This site on 4a-hydroxytetrahydrobiopterin dehydratase from Haptophyta poses a problem of mixed chemistry. Exposed leucine, proline and valine side chains lie close to charged groups and loop backbone, so an antibody Fv must cover a greasy surface without leaving polar atoms unpaired. All structures and binding effects here are computed, and however reasonable they seem, none has been measured.

Target: MPALPRWQLSEDNKLIRTRFVARDWAAAMRFFNGVSAIAEAEGHHPDLHLTNFREVSVELSTHAIGGLSLPDLVLAAKIDAIDVPLSAKWLKSPEGQPYASTPKTACPAAAD

Starting Fv: VH: QVQLQQSGPGLVKPSGTLSLTCAVSGASITSGLYWSWVRQSPGRGLEWIGGILLFRITYYSPSLKSRVTMSVDQPKNQFSLHLTSVTAADTAVYYCARSLLSDDYWGQGTLVTVSS VL: DIQLTQSPSSLSVSVGDRVTITCRASQAIDKYFAWYQQKPGKAPKLLLYAIDNLQSGVPSRFSGSGSGTDFTLTISSLQPEDFATYYCQHHFSTVFFGGGTKVEIK

Predicted structure:
Amino acid sequence: MPALPRWQLSEDNKLIRTRFVARDWAAAMRFFNGVSAIAEAEGHHPDLHLTNFREVSVELSTHAIGGLSLPDLVLAAKIDAIDVPLSAKWLKSPEGQPYASTPKTACPAAAD
Amino acid sequence: QVQLQQSGPGLVKPSGTLSLTCAVSGASITSGLYWSWVRQSPGRGLEWIGGILLFRITYYSPSLKSRVTMSVDQPKNQFSLHLTSVTAADTAVYYCARSLLSDDYWGQGTLVTVSS
Amino acid sequence: DIQLTQSPSSLSVSVGDRVTITCRASQAIDKYFAWYQQKPGKAPKLLLYAIDNLQSGVPSRFSGSGSGTDFTLTISSLQPEDFATYYCQHHFSTVFFGGGTKVEIK
Repeated sequence: MPALPRWQLSEDNKLIRTRFVARDWAAAMRFFNGVSAIAEAEGHHPDLHLTNFREVSVELSTHAIGGLSLPDLVLAAKIDAIDVPLSAKWLKSPEGQPYASTPKTACPAAAD
Repeated sequence: QVQLQQSGPGLVKPSGTLSLTCAVSGASITSGLYWSWVRQSPGRGLEWIGGILLFRITYYSPSLKSRVTMSVDQPKNQFSLHLTSVTAADTAVYYCARSLLSDDYWGQGTLVTVSS
Repeated sequence: DIQLTQSPSSLSVSVGDRVTITCRASQAIDKYFAWYQQKPGKAPKLLLYAIDNLQSGVPSRFSGSGSGTDFTLTISSLQPEDFATYYCQHHFSTVFFGGGTKVEIK
């Protein structure tokens, strides 16, 4: 999405998702630890998926309303600020384009 | 520079429909996270009417949601407000805005009077 | 639904005074709380977002604090341009404004 280039809105409009291939297992695990610190500080927790040892997916939604709320967008922006080494091959692929072409902080002051 | 220009009639008959449009320039409407309508009357101060998240998802004020719809016209880079079954209580200055966190962009305001 | 109750509804003050405006939520809310300033005939202007983050271009005499149900806007030394109406706001999936506090010259 133009406002959140790394994130895609689900077909039912109820969540946003990002996906990337980390450089290696250690990079993926450091990313999850970074997300954990943000989630605990904000009191709002995403769904985290690690498959194939370095394929990462993050989903954000607010179950209490069955959709998206302001905390979901704030976490997306803070998660985008995490420095994570990515697979160079994946970055050159069409799927990697959102990560190859975007700065880490796109939302207005969401990191605050 | 993002600018919001409002248009629409300033006079609406009771039981009619209030319709306003906000034209966005200086950015694509799809690049804004949140676009909203807010109104203000002397008796009620600022009142949020509704908003459009990620140019697709609408949220409405609980007190107005039975009478309000909002929409995006992507080709025209505009978003619109429709409020049905209006009464004198709906007389207010109406603002469109891009306002989420540090975003602070507002239209010029439109006084809409509900009068026979 | 969240209700935001501002106190006081109006103030009569002098230039140089310390001004404190409070906003109480009907239930505990998160930090996505903002303060707006509005002058007659103008759209609202954002002062502070996420409780205590100063908007770019807003003077440092404005500060915010609070958590849970109780939130405060402080103007440390009122200036002539600060005579206005101030609104608190909370944004989650819906948005609620406080009733406003009019700050007038004594």

Antibody residues are marked HC (heavy chain) or LC (light chain); unmarked residues are the target's. Numbering is sequential along each chain. Each design is compared with the template, the best design so far, which is initially the starting Fv.

The first design combines HC R56→K, in CDR-H2 against target L9, with HC D103→I, in CDR-H3 and without a steady contact. Predicted binding is much weaker. The lysine still meets L9 and the isoleucine finds no partner, but HC L100 loses L70. Removing the aspartate may unsettle CDR-H3.

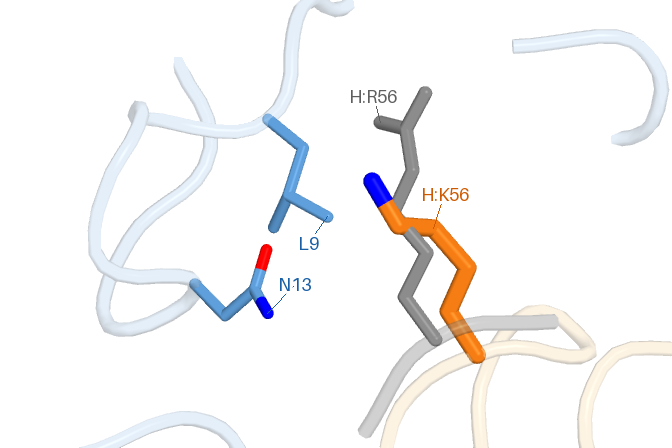
HC R56→K near target L9 and N13, with the old side chain gray, the new one orange and target residues blue. Only one of the repeated predictions is pictured each time, with dashes for its possible hydrogen bonds; the discussion ignores those that don't recur across predictions.

HC D103→I is next paired with LC K31→Y, at a CDR-L1 lysine that forms a salt bridge with E42 and lies near the like-charged K78. The calculation strongly disfavors the pair. No reliable binding arrangement emerges. Tyrosine cannot keep the salt bridge, though the isoleucine shared with the previous design is also suspect.

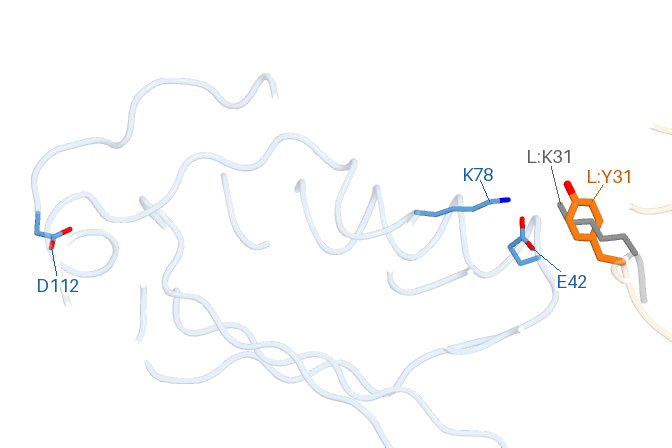
LC K31→Y with target E42, K78 and D112.

HC Y59→P replaces a CDR-H2 hydrogen bond donor to the L68 backbone, while LC Y32→F alters a CDR-L1 residue that bonds to E42 and covers L70, P71 and V74. This design scores far below the template. The antibody shifts, the proline makes no stable contact and the phenylalanine keeps only P71. Proline probably distorts the backbone as well as removing a donor.

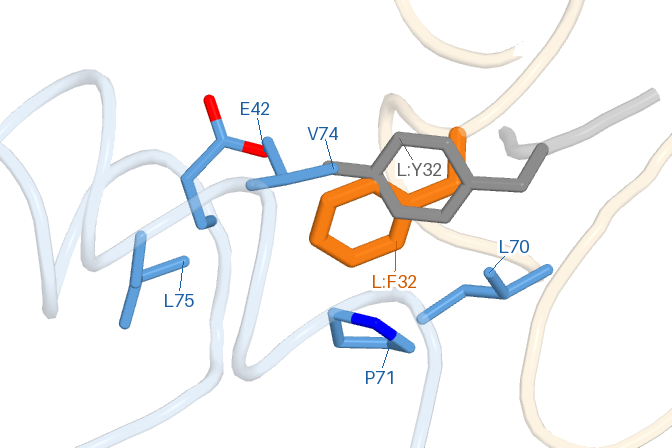
LC Y32→F with target E42, L70, P71 and V74.

HC L101→E puts a charge where CDR-H3 touches L70, V74 and A110, and LC N53→Y changes a CDR-L2 residue with no lasting contact. The modelled interaction gets stronger, and this becomes the template. The glutamate retains V74 and forms a salt bridge with K78, while the tyrosine stays unengaged. Charge pairing at the edge of the hydrophobic patch is the likelier cause, although neither mutation is tested alone.

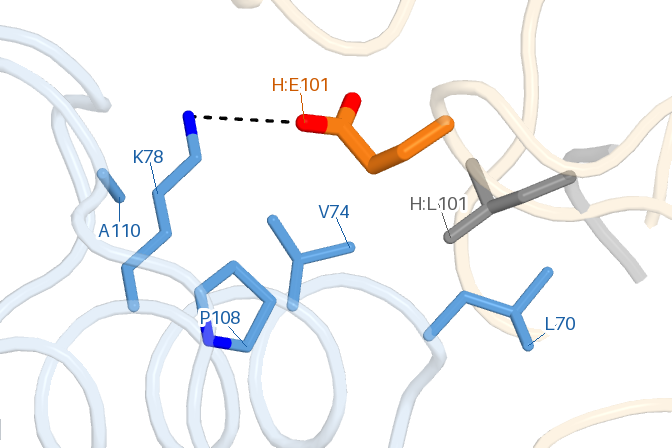
HC L101→E with target L70, V74 and K78.

HC T30→W enlarges a CDR-H1 residue that rests on P2 and shares a backbone hydrogen bond with A3. With it comes LC Y32→L, at the tyrosine touching E42, P71 and V74. The pair is predicted to be damaging. Tryptophan keeps the threonine's contacts; leucine covers L70, P71 and V74 but loses E42. The missing ring or hydrogen bond may matter.

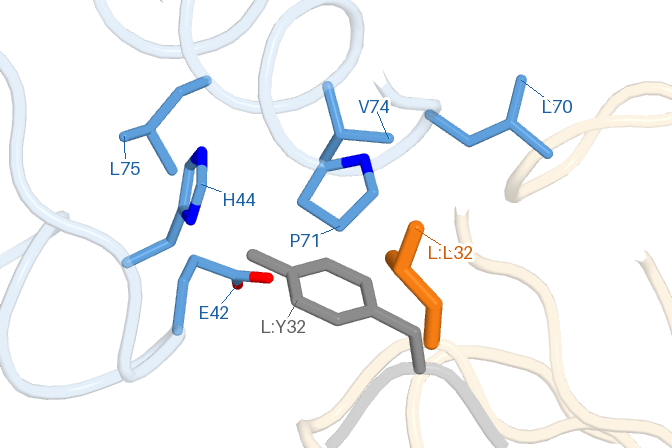
LC Y32→L with target E42, P71 and V74.

HC Y34→A trims a CDR-H1 side chain lying on L70, and HC E101→D shortens the one contacting V74 and K78. Predicted binding is far weaker. Aspartate preserves both contacts, but alanine hardly reaches L70, and LC Y32 loses E42 and V74. A gap left by the HC Y34 ring could loosen the surrounding interface.

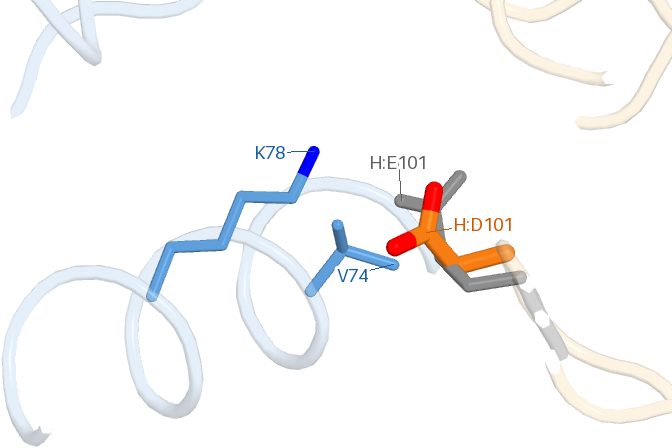
HC E101→D with target V74 and K78.

In CDR-H2, HC L54→F replaces a leucine touching M1 and L73, and HC I57→V an isoleucine touching L9 and N13. The calculation favors this design, and both mutations enter the template. Phenylalanine nestles among L4, W7, Q8, L9, I16 and L73, while valine keeps L9. CDR-H1 gives up P2 and A3 as CDR-H3 picks up M1. The larger ring probably fills this mostly nonpolar hollow better.

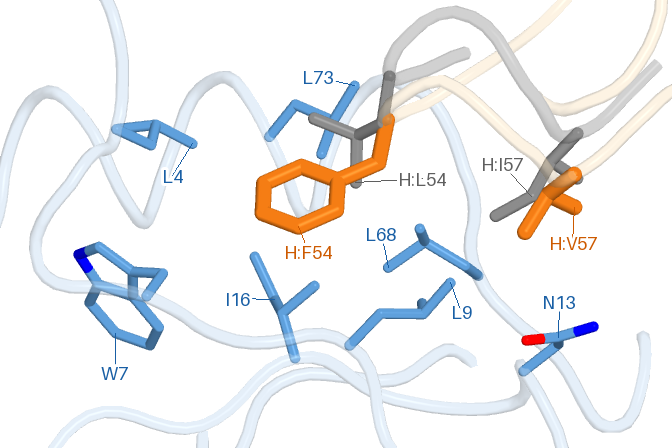
HC L54→F and HC I57→V with target L4, W7, L9, I16 and L73.

HC R56→V changes the arginine lying on L9 and N13, and LC D52→S a CDR-L2 residue without a steady partner. Both are predicted to be tolerated, with no clear gain, so the template stands. Valine keeps L9 and serine stays free. A positive charge seems unnecessary at HC 56, which points further toward HC D103→I as the first design's problem.

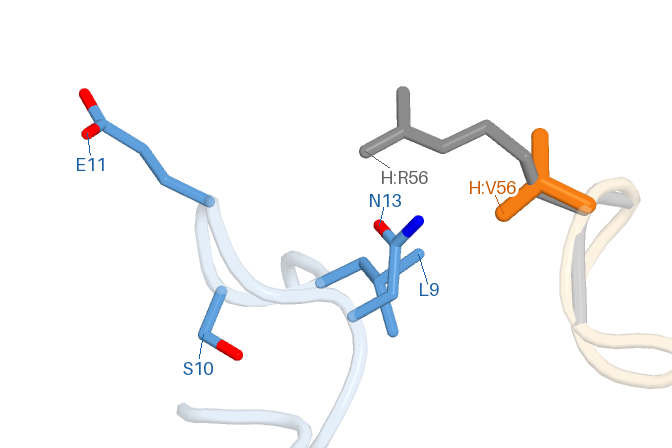
HC R56→V with target L9 and N13.

LC K31→R swaps the lysine paired with E42, and LC S93→D changes a CDR-L3 serine that grazes I65. Predicted binding is about the same, and neither is kept. Arginine makes no persistent contact, while aspartate settles against I65. Either the salt bridge contributes little or the new contact offsets its loss.

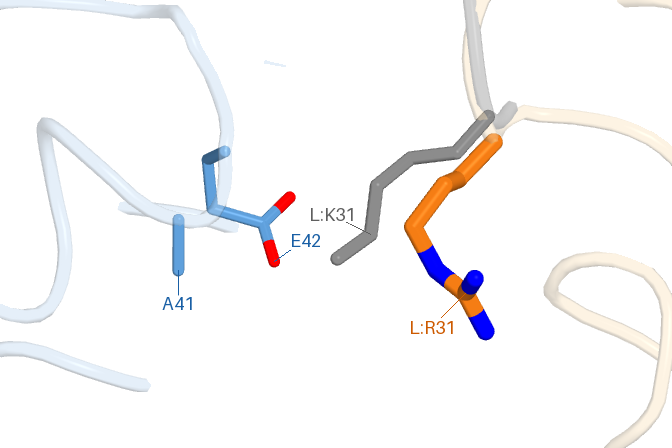
LC K31→R with target A41 and E42.

HC L53→V shortens a CDR-H2 leucine spanning L68, S69, L70 and L73. HC L100→I reshapes a CDR-H3 leucine on M1, L70, L73 and V74. The design scores below the template. Valine loses S69 and L70, and isoleucine loses V74. Side chains that branch next to the backbone seem to fit this patch less well.

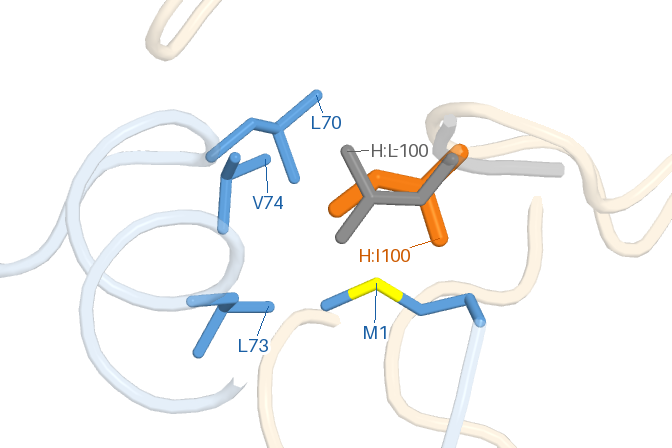
HC L100→I with target M1, L70, L73 and V74.

HC D103→N neutralizes an aspartate that now touches M1 and bonds to its backbone, while LC Y32→M replaces the tyrosine on E42, P71 and V74. The modelled interaction gets weaker. Asparagine only brushes M1, and methionine covers L70, P71 and V74 without bonding to E42. The carboxylate may suit the target's amino terminus, but the lost ring could equally be responsible.

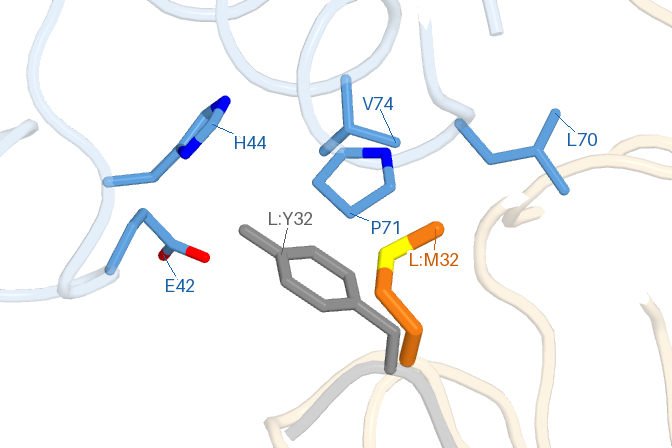
LC Y32→M with target E42, L70, P71 and V74.

HC L33→V shortens a CDR-H1 contact with L4, and HC Y59→R replaces the donor to the L68 backbone. The pair is predicted to be advantageous and is carried forward. Valine touches both L4 and L73, and arginine keeps the hydrogen bond. HC V57 gains L68 and LC S93 gains I65, suggesting a closer overall fit that cannot be assigned to either mutation.

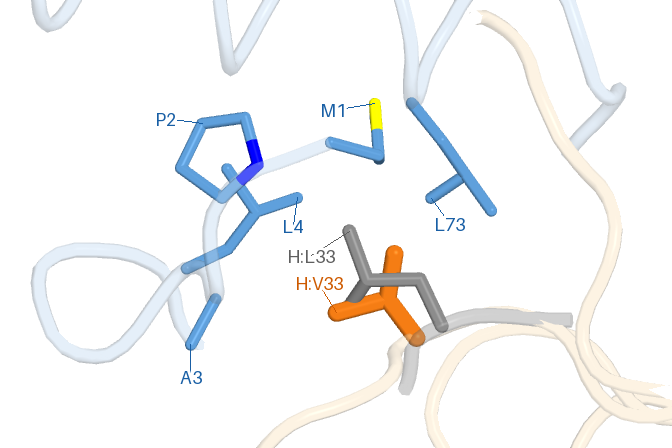
HC L33→V with target M1, L4 and L73.

HC L53→F puts a ring in place of the leucine across L68, S69, L70 and L73, alongside LC S93→P at the I65 contact. This is predicted to be very damaging. Proline keeps I65, but phenylalanine and HC V57 both lose L68, and the backbone hydrogen bond from LC F92 to L70 disappears. The ring may crowd the patch, or proline may bend CDR-L3 out of register.

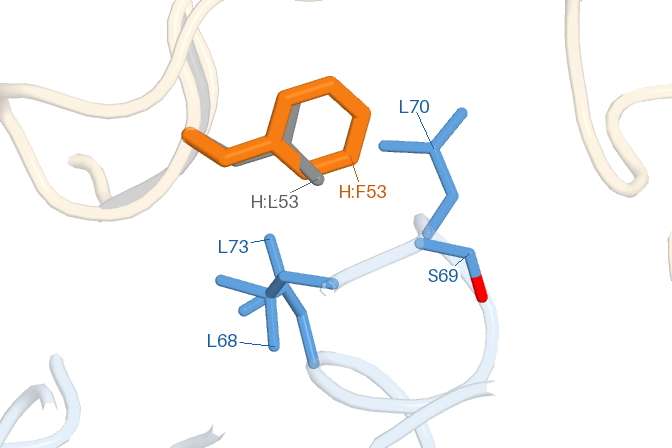
HC L53→F with target L68, S69, L70 and L73.

In CDR-L1, LC D30→T changes a residue skimming E42 and G43, and LC Y32→F removes the hydroxyl bonded to E42. The design scores level with the template, which stays. Threonine remains marginal, and phenylalanine holds P71 and V74. The ring thus seems more important than its hydrogen bond, and HC Y59→P looks the likelier cause of the third design's loss.

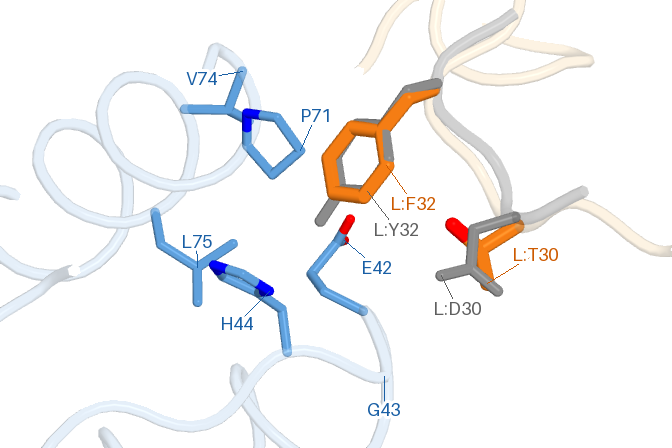
LC Y32→F and LC D30→T with target E42, G43, P71 and V74.

HC L53→I rebranches the leucine on L68, S69, L70 and L73, and LC S93→Q lengthens the side chain at I65. The calculation disfavors this design. Both positions keep their partners, and only the contact between HC V57 and L68 goes. The contacts explain little here, though leucine's exact shape may matter.

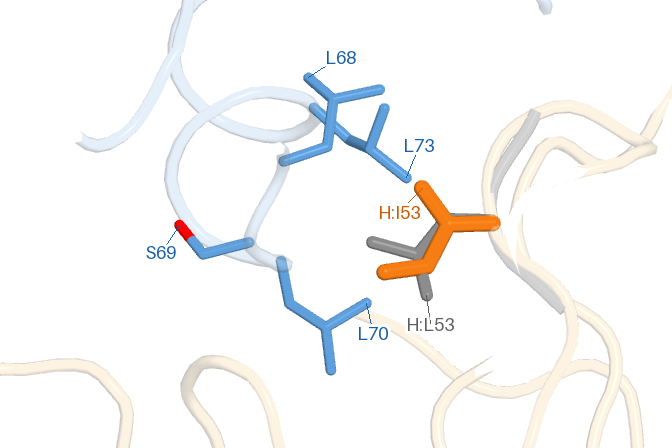
HC L53→I with target L68, S69, L70 and L73.

HC R59→H changes the donor to the L68 backbone, while HC L100→S makes the residue on M1, L70, L73 and V74 small and polar. Predicted binding is weaker. Histidine keeps the hydrogen bond. Serine touches L70 and bonds to the M1 backbone but leaves L73 and V74, and LC F92 loses its backbone bond to L70. New backbone bonds from CDR-H1 to M1 and A3 apparently cannot replace the lost nonpolar cover.

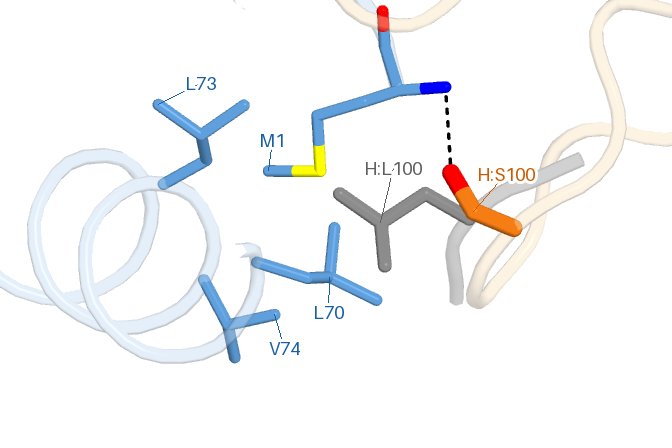
HC L100→S with target M1, L70, L73 and V74.

The best design carries HC L33→V, HC L54→F, HC I57→V, HC Y59→R, HC L101→E and LC N53→Y. It scores far above the starting Fv, and its interface is modelled with confidence.

Final Fv: VH: QVQLQQSGPGLVKPSGTLSLTCAVSGASITSGVYWSWVRQSPGRGLEWIGGILFFRVTRYSPSLKSRVTMSVDQPKNQFSLHLTSVTAADTAVYYCARSLESDDYWGQGTLVTVSS VL: DIQLTQSPSSLSVSVGDRVTITCRASQAIDKYFAWYQQKPGKAPKLLLYAIDYLQSGVPSRFSGSGSGTDFTLTISSLQPEDFATYYCQHHFSTVFFGGGTKVEIK

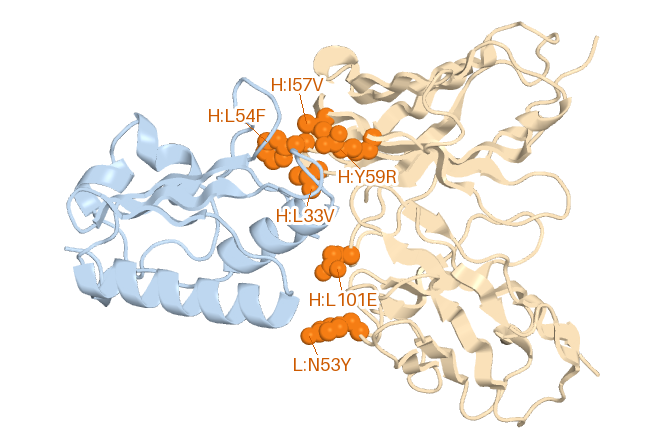
The whole final complex, with the target pale blue, the antibody pale orange and side chains that differ from the start as orange spheres.

The predictions favor close nonpolar cover of target L70, P71, L73 and V74, supplied by leucines at HC 53 and HC 100 and aromatic rings at HC 34 and LC 32. They also favor phenylalanine at HC 54, in the hollow by L4, W7, L9 and I16, with valines at HC 33 and HC 57. Around this core, the preferred designs have a donor such as arginine at HC 59 for the L68 backbone, aspartate at HC 103 beside M1, and the LC F92 backbone bonded to L70. Glutamate suits HC 101, although its salt bridge to K78 is not evident in the final model. HC 56 and LC 31 appear more forgiving.

Because mutations come in pairs, individual blame is an inference. The calculation nevertheless argues against reshaping the central leucines, removing the rings at HC 34 and LC 32, replacing HC D103, or placing proline at HC 59 or LC 93.